# Side-chain replacements in a minibinder against TIM50

## The starting interface

The starting design was a 64-residue minibinder modelled against the mitochondrial import inner membrane translocase subunit TIM50 of Selaginella moellendorffii. All structures and effects on binding described here were computed, and none was measured in a laboratory.

Target sequence: MGQENLLPPQVGAQVGRPTLVLDLDNTLIDGSVSRPGLDQFLHAVKDLYEVVLFTAGTRECAEKIVDEIDRKHGSIAHRLYGDSCVDFVIKPAALLGRDMKRVVVVDDKPEMFKKNVENALPIKPFFSKGNGDDEDEELLKLIPFLTLLAKMNDFRAAIFEWKKQKTQKSSSSDGTAVPKKKGGATTKKKSR

Starting design: MADFYFSDETVDLLIAFAPLVRGDPELFRDYMEFMEDVLRYYRRTGNYRQYRRLRRLYRRLRRR

Folding the sequences together gives this model.
Amino acid sequence: MGQENLLPPQVGAQVGRPTLVLDLDNTLIDGSVSRPGLDQFLHAVKDLYEVVLFTAGTRECAEKIVDEIDRKHGSIAHRLYGDSCVDFVIKPAALLGRDMKRVVVVDDKPEMFKKNVENALPIKPFFSKGNGDDEDEELLKLIPFLTLLAKMNDFRAAIFEWKKQKTQKSSSSDGTAVPKKKGGATTKKKSR
Amino acid sequence: MADFYFSDETVDLLIAFAPLVRGDPELFRDYMEFMEDVLRYYRRTGNYRQYRRLRRLYRRLRRR
């Protein structure tokens, strides 16, 4: 019934792989616009992880765009939609049916996974017409981390270190202050 | 790894990971090989600041 695992047992090449759960909106895309580096990101993770897309959006809204972004990669092993969320917003990662020591979740809204914070990697939300988002490197920055992470038996300490590193690096953008013009503390300004 | 991008933050990640991989010889070997790929990338792209930072770590860990 619905209290069973959200995913079937792993089969084929997926057996033994860790699980990477990806949000869709503002994590990989904004509307019909793909986040910079999406193709490279999907290519990098598809042979390291069982990739699960988990969106709070409806299947009707999301299915076509997911088909389009994954058409040339075939990287997404499973797709979960809003009807798998608890109370409309909570993505119950513990119900996937996977070893939680080897599950990592990437989402721009960390509250979606507040019951599994040790597994969650918050990512800056992507807005295709926002300031500076065309210089967005957030997916590309995850590739080295996820590559190393995939080799570990327990992800949680490494996820903690990643989050700690981001906090230390972004201390100049403490948030209450405005844009980095005054705070001036520049993490990484540009690139690509 | 030819298509991968390694940002300046990749060095900070590798520094933070060193204690996590130290106790597992196979993982440590993979970590050191990954570090070599990153060093080649920084040299190739002219990122000599991060190249020198990472090379110091690499040399320290290799002398064990």

The binder engaged the target through an N-terminal loop and two helices. Helix 1 laid Leu13, Phe17 and Leu20 across a hydrophobic patch comprising target Phe145, Leu148, Met152, Ala157, Ala158 and Trp162. On helix 2, Phe34 covered target Pro144, Thr147 and Leu148, while Leu27 and Asp30 met target Lys151. The loop contributed the aromatic side chains of Phe4, Tyr5 and Phe6.

Each step modified the parent sequence, meaning the best design up to that point.

## The hydrophobic patch and its borders

Step 1 evaluated Y5M+F17Y, and this binder was predicted to bind more weakly than the parent sequence. Binder Tyr5 had hydrogen-bonded to target Glu137 and rested on Leu140, while binder Phe17 had occupied the hydrophobic patch. The variant could not be placed reliably. Either losing the hydrogen bond or burying a new hydroxyl may have been responsible.

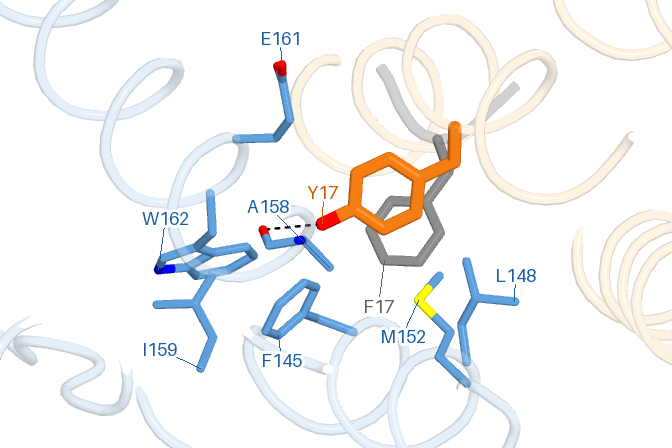
F17Y beside target Phe145, Leu148, Met152 and Ala158, with the old side chain gray, the new one orange and target residues blue. These views use one predicted model apiece and draw its polar contacts as dashes; the text follows the consensus of the predictions, so the two can differ.

Following D30F in step 2, the binder was predicted to bind more strongly. Asp30 on helix 2 had formed a salt bridge with target Lys151. The phenylalanine still lay against that lysine and also reached target Leu148, suggesting that nonpolar coverage was worth more here than the charge pair. D30F was carried forward.

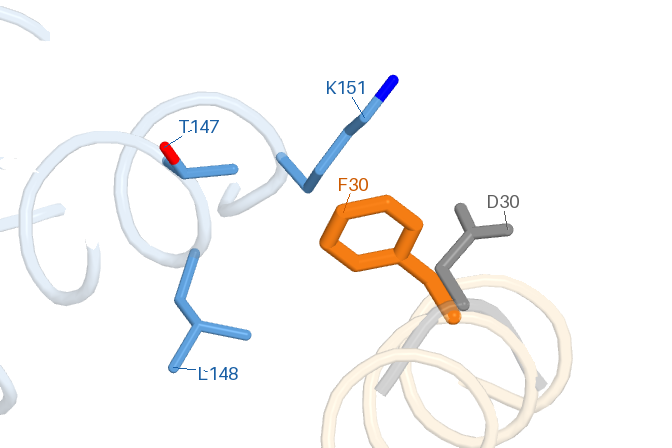
D30F with target Thr147, Leu148 and Lys151.

In step 3, the computed consequence of Y5D+A16R for complex formation was a loss. Binder Asp5 gave up the tyrosine's contacts with target Glu137 and Leu140. On helix 1, Ala16 had touched target Glu161, whereas arginine lay along target Gln165 and hydrogen-bonded to Gln168. Binder Leu20 also lost contact with target Ala157. The cost could not be assigned to either replacement alone.

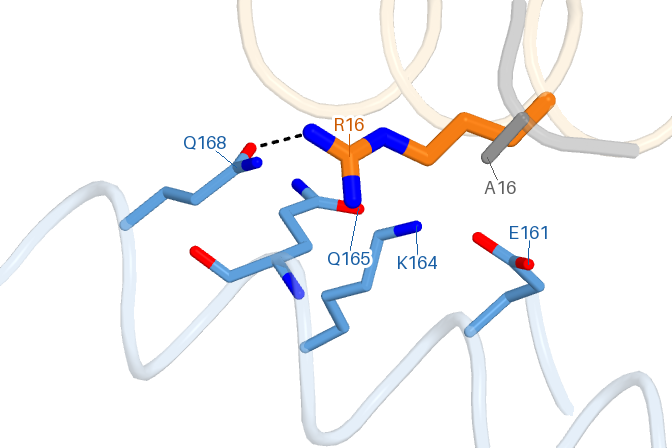
A16R with target Glu161, Lys164, Gln165 and Gln168.

In the model, L14N+L20A at step 4 appeared to leave the binder far worse at binding. On helix 1, Leu14 had only grazed target Leu148, but Leu20 had covered target Met152, Ala157 and Ala158. No dependable complex emerged. Alanine may have been too short for that surface, and asparagine may have destabilized the helix.

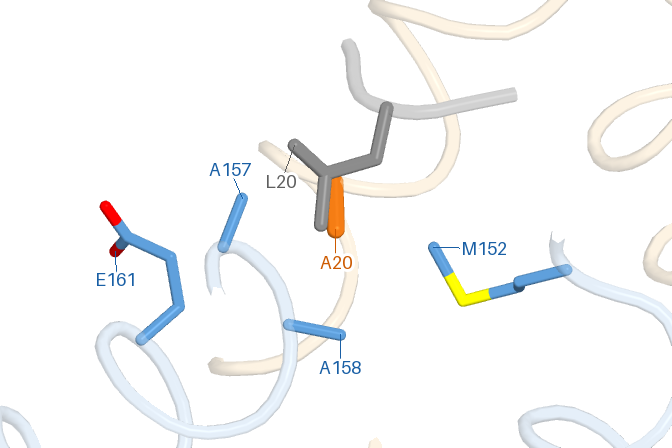
L20A with target Met152, Ala157 and Ala158.

## The loop and the aromatic side chains

Step 5, S7T, brought essentially no predicted change from the parent sequence. Both serine and threonine at this loop position merely brushed target Lys141, so the added methyl group had little to act on. The hydrogen bond from binder Tyr5 to target Glu137 disappeared without evident cost. Ser7 was retained.

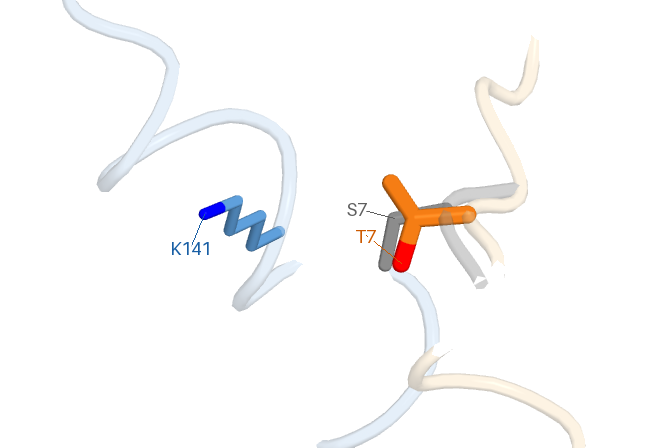
S7T with target Lys141.

Step 6 evaluated Y31R+F34L, which was predicted to bind far more weakly than the parent sequence. On helix 2, Tyr31 had made only glancing contact with target Leu148, while Phe34 had spanned target Pro144, Thr147 and Leu148. The variant's position was uncertain. Reduced coverage by leucine and a new charge beside the hydrophobic patch were both plausible causes.

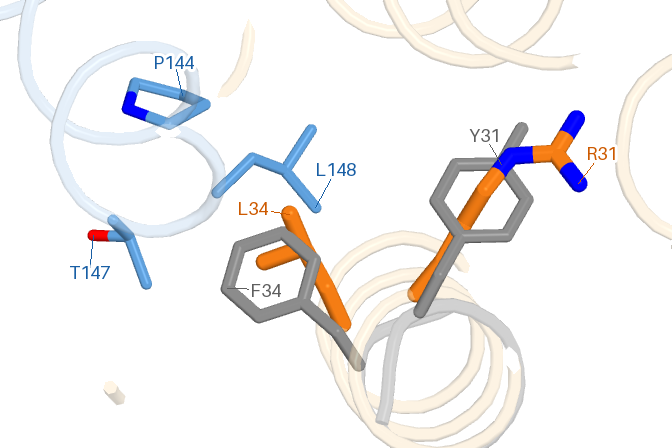
Y31R+F34L with target Pro144, Thr147 and Leu148.

Following F17W+F34I in step 7, modelled binding was much weaker. The two binder phenylalanines had converged on target Leu148 from separate helices, and without them no convincing arrangement was found. Tryptophan may have crowded the patch, or isoleucine may have been a poor substitute for a flat ring.

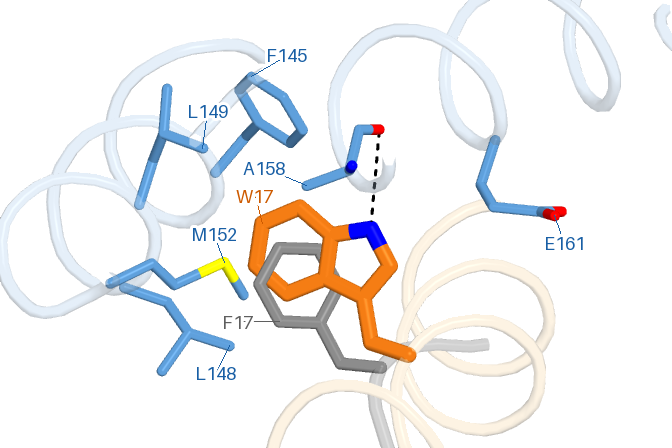
F17W with target Phe145, Leu148, Met152 and Ala158.

## Helix 1 and the polar flanks

For E9W in step 8, the computed consequence was no appreciable difference. Glu9 on helix 1 had formed salt bridges with target Lys141 and Lys169 in the parent sequence. Tryptophan instead leaned on target Trp162, Gln165 and Lys166, and binder Leu20 lost contact with target Met152. The gains and losses apparently balanced, and Glu9 stayed.

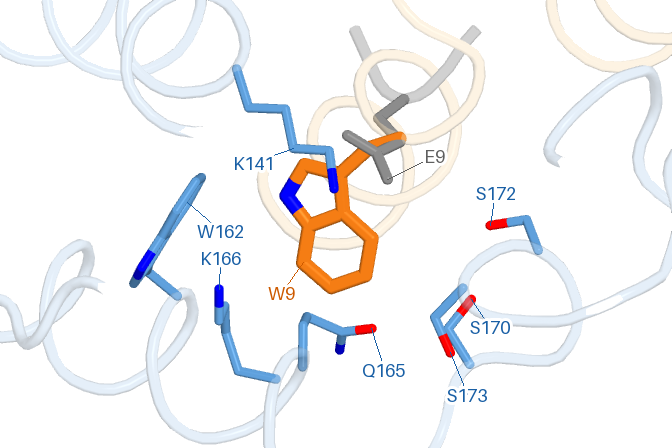
E9W with target Lys141, Trp162, Gln165 and Lys166.

In the model, E9K+L27Q at step 9 left the binder about as good at binding as before. Binder Lys9 lost the salt bridges and found no lasting partner. On helix 2, Leu27 had touched target Lys151 and Met152; glutamine kept the latter contact and hydrogen-bonded to the backbone of target Asn153. Binder Asp24 also gained a hydrogen bond to that asparagine, while binder Tyr5 no longer rested against target Glu137. The new polar contacts may have offset the losses. Neither replacement was kept.

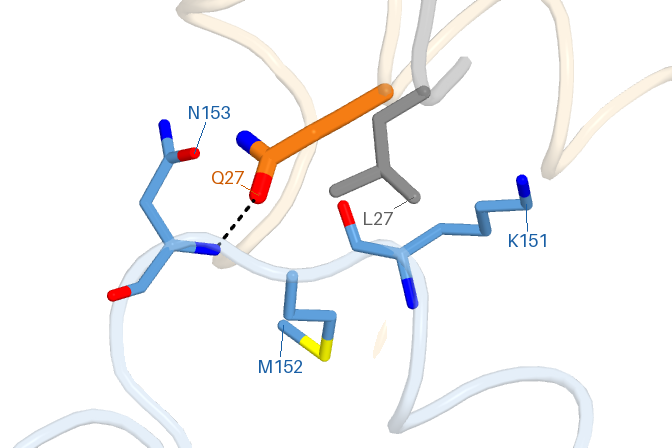
L27Q with target Lys151, Met152 and Asn153.

Step 10, A16R+F17L, was a predicted improvement on the parent sequence. Where binder Ala16 had simply touched target Glu161, arginine formed a salt bridge with it. The arginine also hydrogen-bonded to target Gln168 and lay along Gln165 and the like-charged Lys164. Binder Leu17 kept target Phe145 and Ala158 but not Leu148 or Met152, and binder Leu20 also lost that methionine. Because the salt bridge had been absent in step 3, the smaller leucine may have let helix 1 settle differently. Both replacements were carried forward.

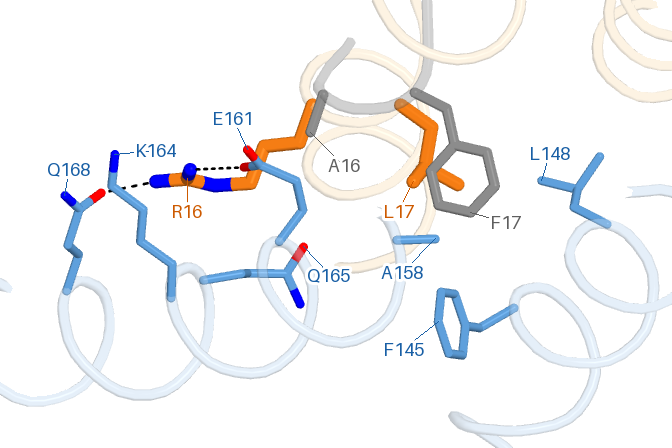
A16R+F17L with target Phe145, Ala158, Glu161, Lys164, Gln165 and Gln168.

## The N-terminal loop and the helical faces

Step 11 evaluated F4L+L17P, and this binder was predicted to bind far more weakly. Phe4 in the loop had rested on target Ile143, and binder Leu17 on target Phe145 and Ala158. No trustworthy binding mode resulted. Proline lacks a backbone amide hydrogen and probably disrupted helix 1, although the loop replacement may have contributed.

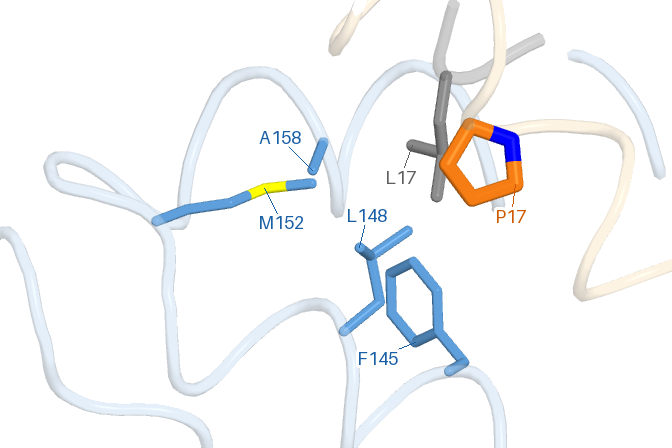
L17P with target Phe145, Leu148, Met152 and Ala158.

Following D8E+L27S in step 12, the binder was expected to bind more weakly. Neither acidic residue at position 8 of helix 1 engaged the target consistently. Binder Ser27 exchanged the leucine's packing against target Lys151 and Met152 for a hydrogen bond to the lysine's backbone. Unlike the longer glutamine of step 9, serine did not reach the methionine, which may explain the difference.

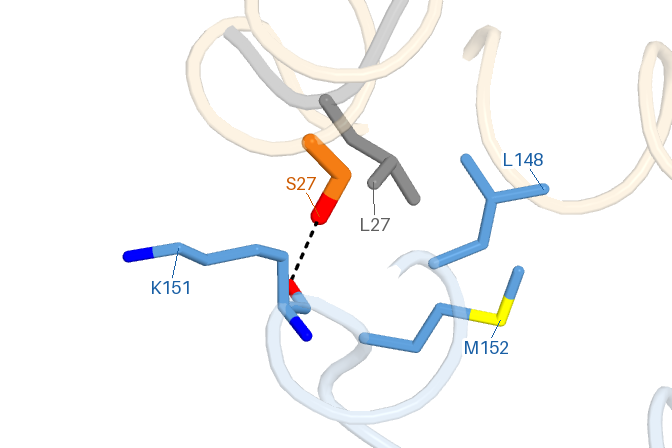
L27S with target Leu148, Lys151 and Met152.

In step 13, the computed consequence of Y5D+E33D was a large gain. Binder Asp5 again surrendered the contacts with target Glu137 and Leu140, and position 33 on helix 2 had no persistent target contact before or after. Binder Leu17 gained contact with target Leu148, but the contacts did not readily explain so large an effect. Y5D had accompanied a loss in step 3, so its effect may have depended on the surrounding sequence, or E33D may have supplied the benefit. Both were carried forward.

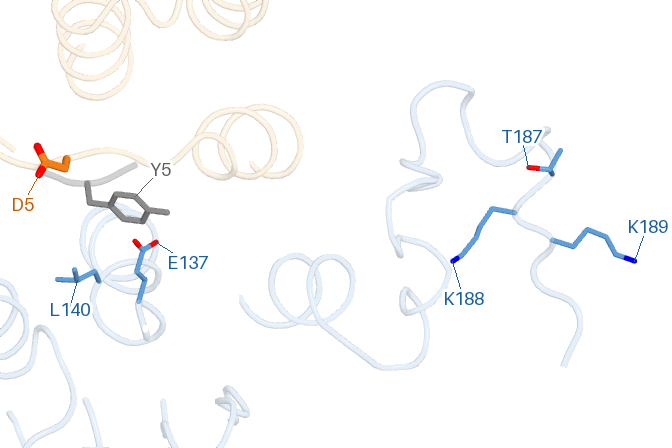
Y5D with target Glu137, Leu140, Thr187, Lys188 and Lys189.

## Helix 2 and the edge at target Glu161

In the model, F4Y+F30I at step 14 appeared to leave the binder much worse at binding. Binder Phe4 had covered target Ile143 and Pro144, and binder Phe30 had covered target Thr147, Leu148 and Lys151. The variant had no well-defined placement. A hydroxyl against nonpolar surface, or the shorter reach of isoleucine, could have accounted for this.

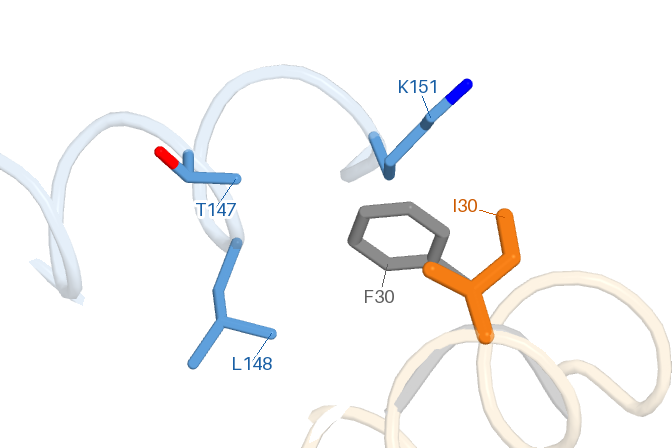
F30I, superimposed on the earlier design's pose, with target Thr147, Leu148 and Lys151.

Step 15, F34N, was a large predicted regression from the parent sequence. It removed the ring lying across target Pro144, Thr147 and Leu148, and the complex could no longer be modelled with confidence. A small polar amide presumably could not cover this mostly nonpolar surface. This lone replacement also suggested that losing Phe34 had contributed in steps 6 and 7.

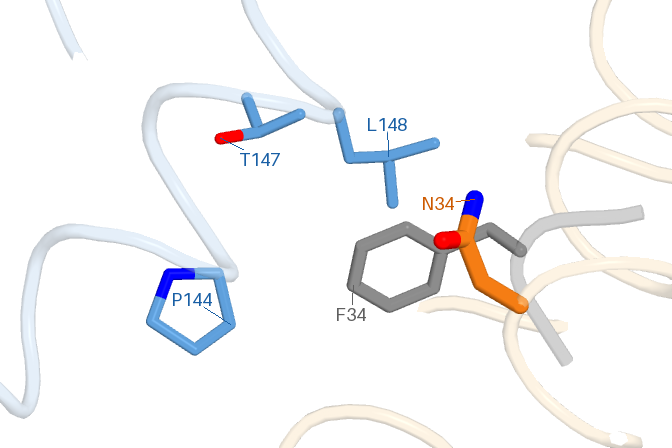
F34N with target Pro144, Thr147 and Leu148.

Step 16 evaluated R16Q, which was predicted to bind far more weakly. Binder Arg16 had paired with target Glu161 and lain against Gln165, whereas glutamine only skimmed these residues and target Lys164. Arginine's charge and reach apparently outweighed any repulsion from that lysine.

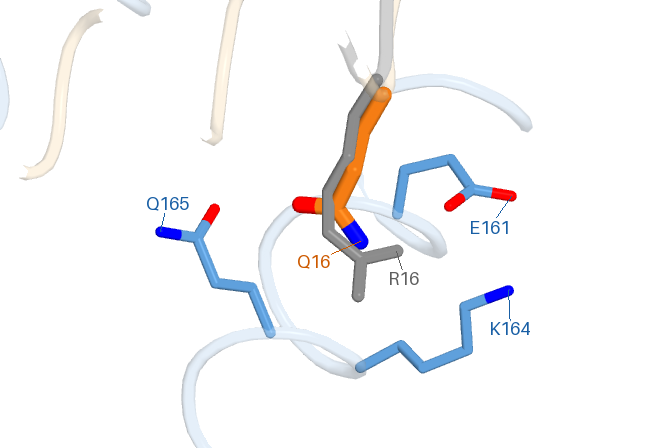
R16Q with target Glu161, Lys164 and Gln165.

## The whole interface

The best design came from step 13. It carried Y5D+A16R+F17L+D30F+E33D and was predicted to bind far better than the starting design.

Final design: MADFDFSDETVDLLIRLAPLVRGDPELFRFYMDFMEDVLRYYRRTGNYRQYRRLRRLYRRLRRR

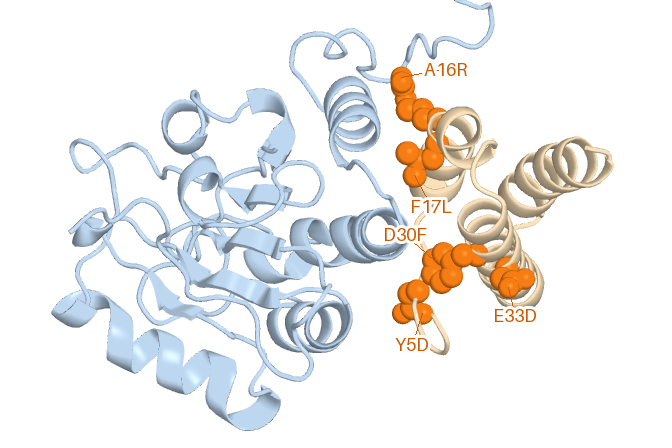
The final complex, with the target pale blue, the binder pale orange and side chains that differ from the start as orange spheres.

The predictions favored continuous nonpolar coverage of the target from Ile143 to Ala158. Helix 2 supplied it through Phe30 and Phe34, each supported by a single replacement, and through a residue at position 27 long enough to reach target Met152. Helix 1 supplied leucines at positions 13, 17 and 20, and the loop added Phe4 and Phe6, although none of these was tested alone. At the edge, the predictions favored a long, positive side chain at binder position 16, facing target Glu161.

Binder positions 7 and 9 tolerated the replacements tried, and Asp5 and Asp33 were favored together for unclear reasons. The predictions argued against a small polar residue at position 34 and against neutralizing Arg16. With less certainty, since these came paired with other replacements, they also disfavored short side chains at 20 and 27, aliphatic ones at 30 and 34, and proline or rings bulkier than phenylalanine at 17.